Interviewer: The target is a bacterial type II toxin-antitoxin system toxin of the RelE/ParE family, and the binder is a 94-residue minibinder.

Target sequence: MVAELIIAPEAQQDVDEAYYWYENRRLGLGEEFLGCVDACIQAICRMPELHSKVHEEYRRALVRRFPYAIFYEYTGGKVTVYCIFHASRDPKKWRNRLV

Starting binder: GREELEGMSKEELVELLLSLTPDYDEFFKDFLRWMIESVGKEEAVSLVAKLKEAAEVADDPDASDEEVELAMDEFYGAIFDDGDDYYYEFLERR

What does the site look like?

Designer: The target presents hydrophobic patches among many arginines. Binder helix 5 runs past target Met47, Leu50, Leu62 and Arg64. Helix 3 meets target Trp21 and the Arg65 to Pro67 loop, while helix 6 reaches Trp21, Pro67 and His86. All structures and binding effects here are computed, with a model scoring the interface, and none is measured.

Interviewer: What happens with Glu69Gln/Tyr87Phe?

Designer: The pair is predicted to be deleterious. Binder Glu69 had a salt bridge to target Arg64, and Tyr87 lay against target Pro67 and His86. The mutant gives up a charge and a hydroxyl, and has no reliable pose to show which matters.

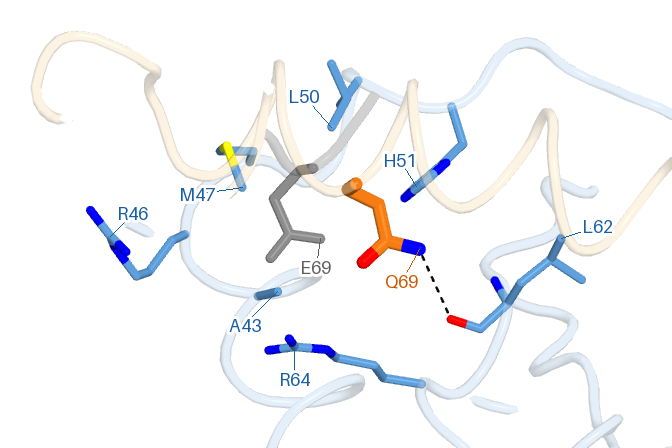
Glu69Gln near target Met47, Leu50 and Arg64, with the old side chain gray, the new one orange and target residues blue. These views use one predicted model apiece and draw its polar contacts as dashes; some don't hold up in repeat predictions, and the text doesn't count them.

Interviewer: And Glu66Met/Tyr76Arg?

Designer: It is inferior by the score, and the model cannot place it confidently. In helix 5, Glu66 rested on target Met47 and Leu50, while Tyr76 covered target Leu62, Arg64 and Arg65. An arginine beside those two arginines may be repelled.

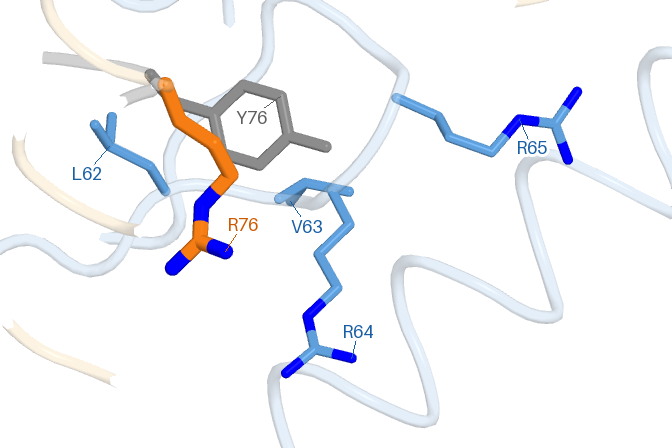
Tyr76Arg beside target Leu62, Arg64 and Arg65.

Interviewer: How does Asp82Glu/Tyr87Ile fare?

Designer: The prediction is deleterious, with an uncertain pose. Binder Asp82, in a loop, only grazed target Ser88 and Arg89. Losing the ring at 87 seems the likelier cause, since branched isoleucine offers target Pro67 no flat face.

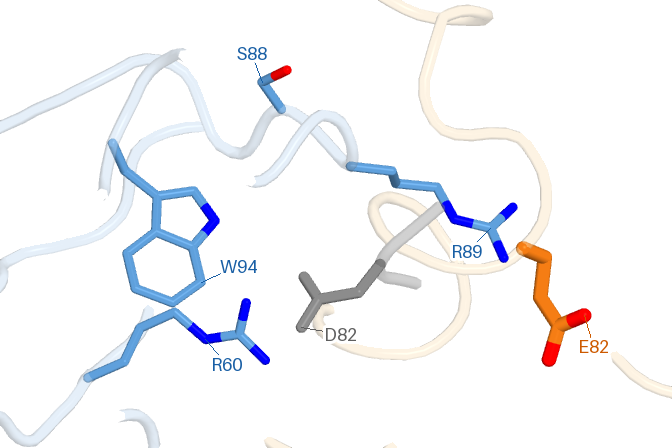
Asp82Glu near target Ser88 and Arg89, with the mutant overlaid on the earlier pose.

Interviewer: What about Phe28Lys/Asp81Gln?

Designer: By the score it is inferior, so the starting design remains the running best. Binder Phe28 sat against target Arg65 and Pro67, and Asp81 paired with target Arg89. No dependable pose emerges, but adding a positive charge and removing a negative one plausibly suits this basic surface poorly.

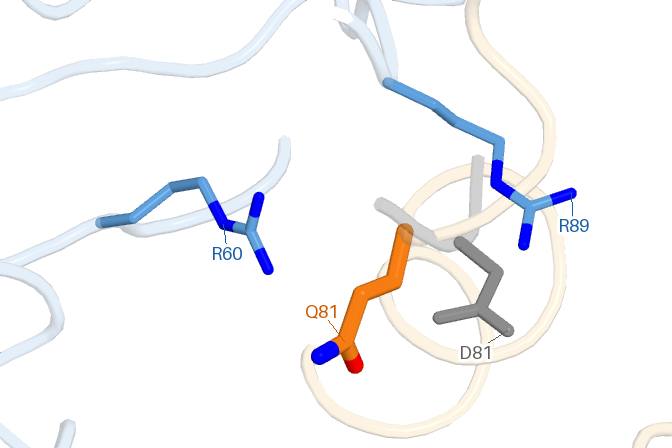
Asp81Gln near target Arg60 and Arg89, with the mutant overlaid on the earlier pose.

Interviewer: What does Asp65Glu/Asp73Gln do?

Designer: It is predicted to be beneficial and becomes the running best. Both helix 5 aspartates made little or no contact. Glu65, one carbon longer, forms a salt bridge with target Arg46 and touches Met47. Gln73 settles against target His51 and Leu62, hydrogen-bonding to the Leu62 backbone. Binder Tyr76 loses its hydrogen bond to the target Arg65 backbone, but the extra reach apparently outweighs that. Either replacement could carry the gain.

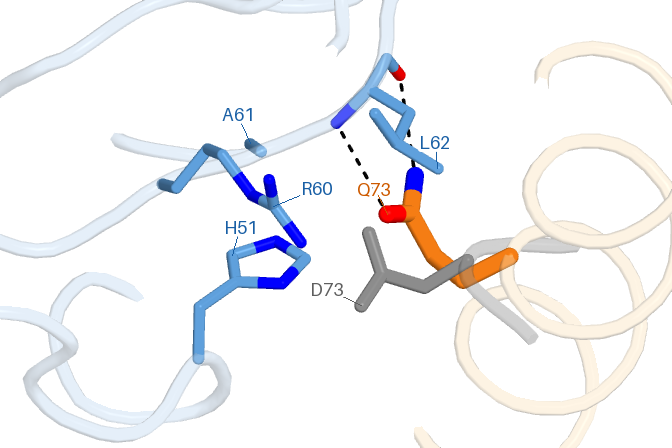
Asp73Gln beside target His51 and Leu62.

Interviewer: And Asp25Glu/Asp82Asn?

Designer: This mutant is inferior to the running best by the score, and its placement is unresolved. Binder Asp25 bridged to target Arg65 while lying near target Glu32, so a longer acid might upset that balance of attraction and repulsion. Asn82 also removes a negative charge near target Arg89.

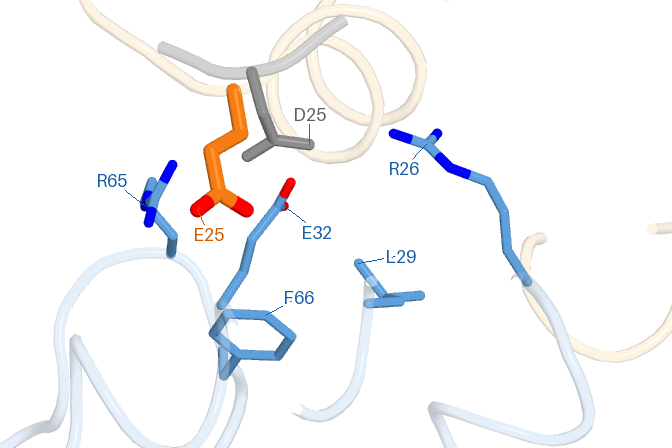
Asp25Glu near target Glu32 and Arg65, with the mutant overlaid on the earlier pose.

Interviewer: What comes of Gly77Trp/Arg94Gln?

Designer: The score finds it superior, and both replacements carry forward. Gly77 in helix 5 scarcely reached target Leu62, whereas tryptophan spreads across target Arg60, Leu62, Ala87, Ser88 and Arg89. Its broad ring can cover both nonpolar side chains and arginine stems. At the binder's end, Arg94 had no stable contact and Gln94 just brushes target Arg26, though shedding a positive charge could help too.

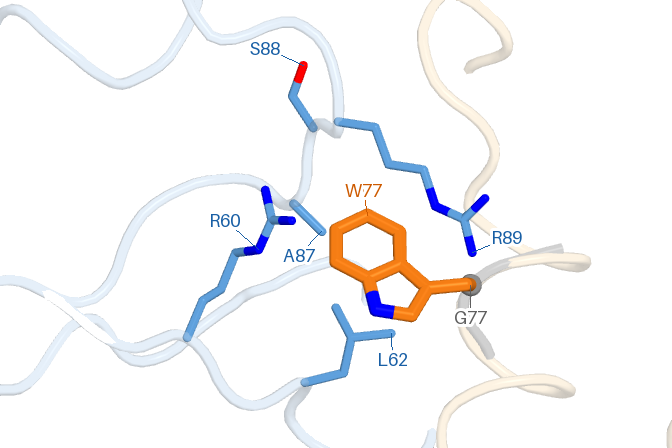
Gly77Trp among target Arg60, Leu62, Ala87, Ser88 and Arg89.

Interviewer: How about Phe27Asn/Glu69Asp?

Designer: It is predicted to be strongly deleterious, leaving no trustworthy pose. Binder Phe27 lay on target Arg26 and Leu29, a contact that small, polar asparagine would struggle to replace. Asp69 keeps the charge but may be too short to reach target Arg64 while touching Met47 and Leu50.

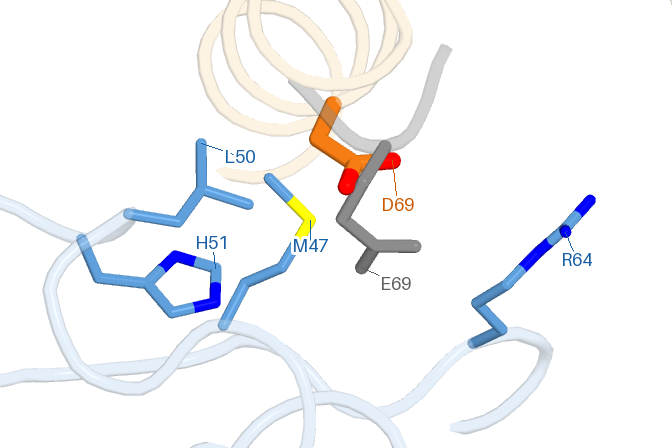
Glu69Asp near target Met47, Leu50 and Arg64.

Interviewer: What is the result for Tyr87Arg/Glu92Asp?

Designer: Inferior by the score. Binder Arg87 keeps tyrosine's contacts with target Tyr22 and Pro67, adds Trp21, and hydrogen-bonds to Tyr22, Tyr68 and His86. However, Asp92 loses the salt bridge Glu92 made with target Arg25, and binder Tyr88 comes off target Pro67. Those losses, or the cost of burying a charge, may outweigh the new bonds.

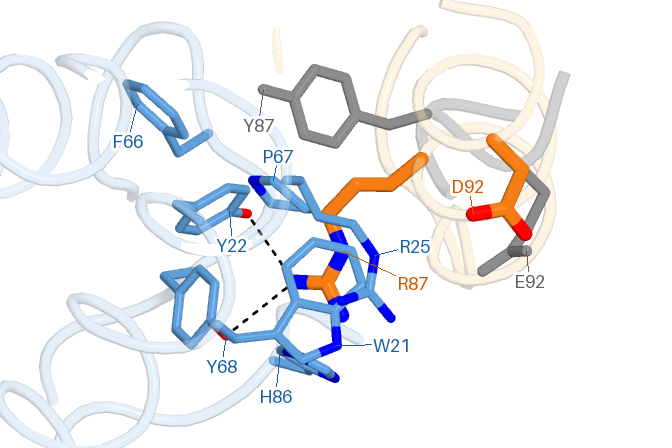
Tyr87Arg/Glu92Asp near target Trp21, Tyr22, Arg25, Pro67 and His86.

Interviewer: And Leu70Ile/Glu92Asp?

Designer: The predicted effect is neutral, so the running best stands. Binder Ile70 touches target Leu50 just as leucine did, and this time Asp92 holds the bridge to target Arg25. That suggests Arg87 was the main liability in the previous mutant.

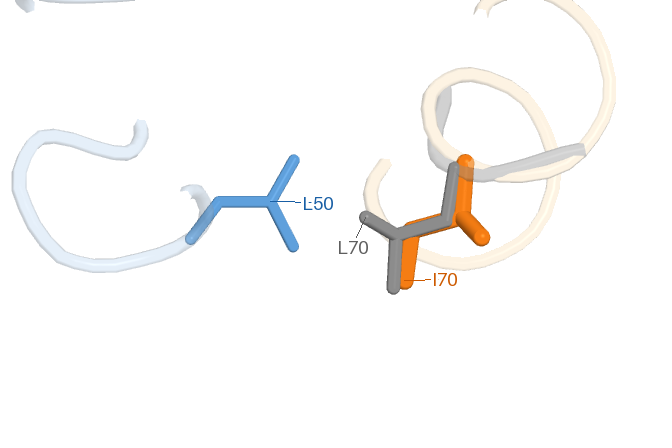
Leu70Ile beside target Leu50.

Interviewer: Where does Tyr24Leu/Tyr87Trp land?

Designer: It is superior by the score and takes over as the running best. Binder loop position 24 makes no lasting contact either way. Trp87 retains tyrosine's contacts with target Tyr22 and Pro67, adds Phe66, and hydrogen-bonds to Tyr22. Binder Glu74 also gains a salt bridge to target Arg89. Position 87 seems to favor an uncharged aromatic that can donate a hydrogen bond, which would fit the phenylalanine, isoleucine and arginine results, although none was a lone replacement.

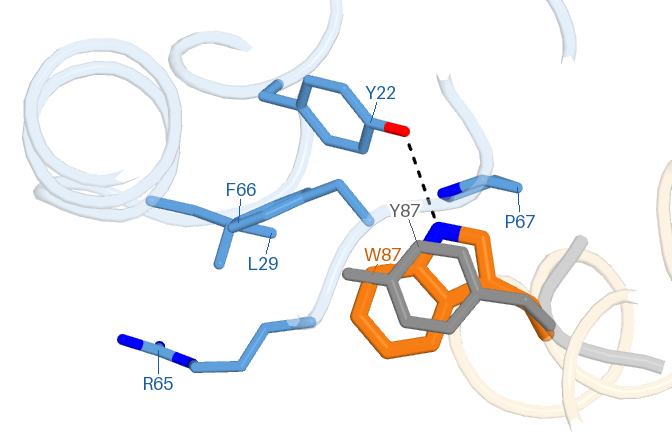
Tyr87Trp beside target Tyr22, Phe66 and Pro67.

Interviewer: What does Asp30Glu/Met72Leu change?

Designer: It is predicted to be neutral and is not kept. Position 30 in helix 3 stays clear of the target. Binder Leu72 leans on target Arg64 as methionine did, so either nonpolar side chain appears adequate.

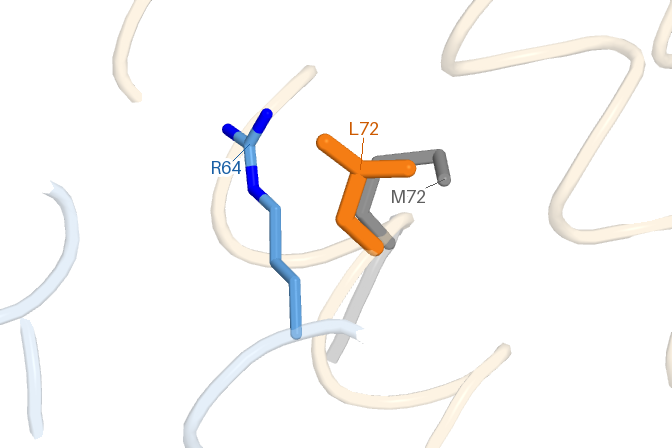
Met72Leu beside target Arg64.

Interviewer: And Gly1Met/Glu69Gln?

Designer: By the score it is far inferior. Binder position 1 has no steady contact before or after, which points to Gln69. It loses the bridge to target Arg64, leaves Met47 and Leu50, and meets His51 instead. Binder Glu66 also slips off target Met47. Glutamine is about the size of glutamate, so the charge is probably what anchors this part of helix 5.

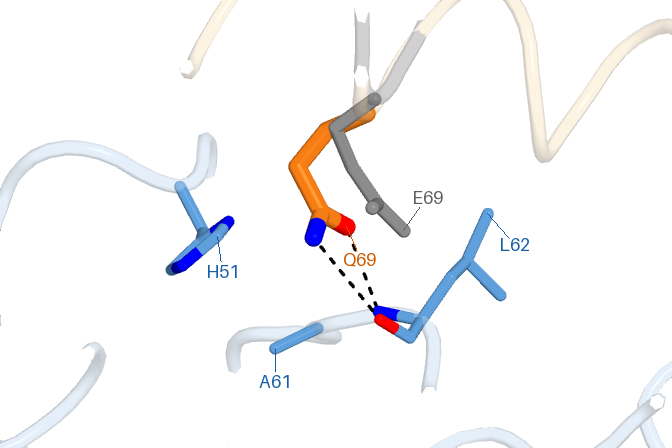
Glu69Gln near target His51 and Leu62, with the earlier binder overlaid on the new pose.

Interviewer: What happens with Glu65Asp/Tyr88Asp?

Designer: A strongly deleterious effect is predicted, and no convincing pose remains. Shortening binder Glu65 puts its bridge to target Arg46 at risk. In helix 6, Tyr88 fitted against target Trp21, Pro67 and His86, where a small charged group is a poor substitute for a ring. Earlier designs held a pose with Asp65, so I suspect Asp88 more.

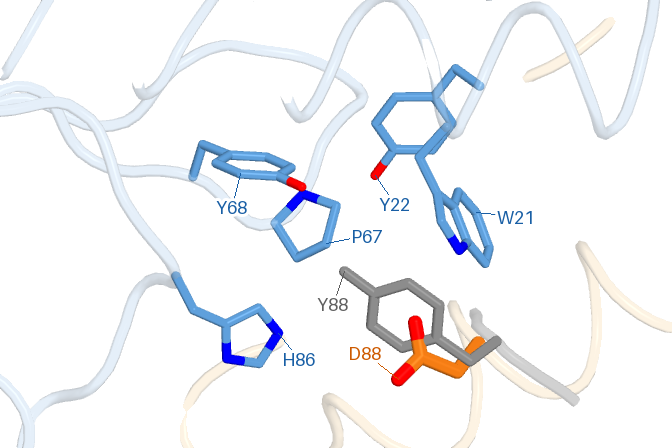
Tyr88Asp near target Trp21, Pro67 and His86, with the mutant overlaid on the earlier pose.

Interviewer: How does Glu26Pro/Glu69Gln do?

Designer: It is inferior by a wide margin in the score, and the binder sits differently. Pro26 in helix 3 touches target Arg26 and Leu29, where glutamate had no firm contact. Gln69 abandons target Arg64 for His51 and the Leu62 backbone. Proline may contribute to the shift, but every mutant that replaces Glu69 fares worse.

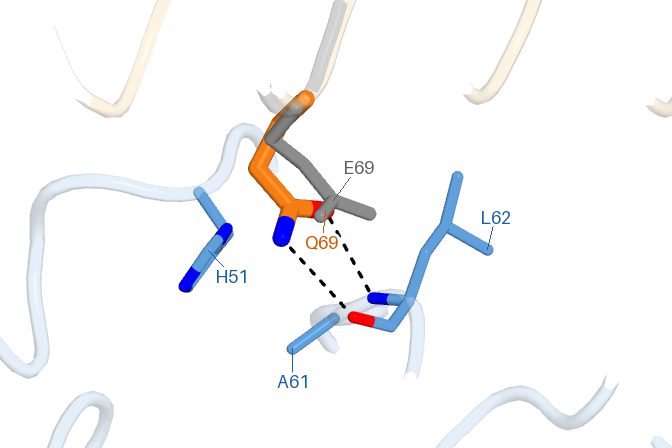
Glu69Gln beside target His51 and Leu62, with the earlier binder overlaid on the new pose.

Interviewer: What about Phe27Leu/Trp77Gly?

Designer: The pair is predicted to be neutral, and the running best is unchanged. Binder Leu27 keeps target Arg26 but loses Leu29. Gly77 gives up nearly all of tryptophan's contacts, and the bridge from binder Glu74 to target Arg89 disappears. The contacts don't explain why this costs so little, and it casts doubt on crediting Trp77 for the earlier gain.

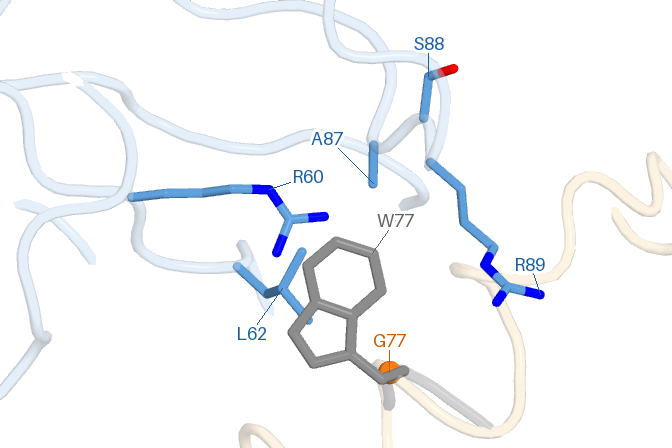
Trp77Gly among target Arg60, Leu62, Ala87, Ser88 and Arg89.

Interviewer: Which design is best overall?

Designer: The one carrying Tyr24Leu/Asp65Glu/Asp73Gln/Gly77Trp/Tyr87Trp/Arg94Gln. It is far superior to the start by the score, and its predicted interface is confident.

Final binder: GREELEGMSKEELVELLLSLTPDLDEFFKDFLRWMIESVGKEEAVSLVAKLKEAAEVADDPDASEEEVELAMQEFYWAIFDDGDDYWYEFLERQ

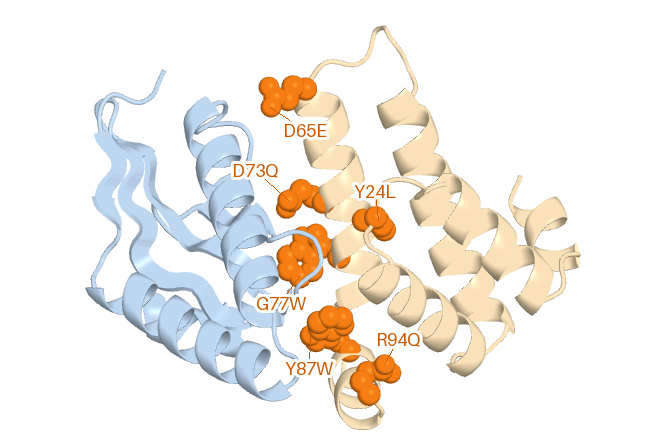
The whole final complex, with the target pale blue, the binder pale orange and side chains that differ from the start as orange spheres.

Interviewer: So what does this target want from a binder?

Designer: The predictions favor acids that reach its arginines. The best supported is binder Glu69 against target Arg64, followed by Glu65 against target Arg46 and Asp25 against target Arg65. Binder Gln73 supplies a hydrogen bond to the target Leu62 backbone.

They also favor aromatics at binder positions 87 and 88, with tryptophan and tyrosine covering target Trp21, Tyr22 and Pro67. Binder Phe28, Tyr76 and the unvaried Phe80 lie along the target's Arg65 loop. Positions 27, 70 and 72 appear to accept other nonpolar side chains, and Trp77 may be dispensable despite its broad contact.

The predictions disfavor neutralizing or shortening Glu69, and exchanging interface aromatics for charged or small polar residues. Because the replacements come in pairs, these preferences for individual positions remain inferences.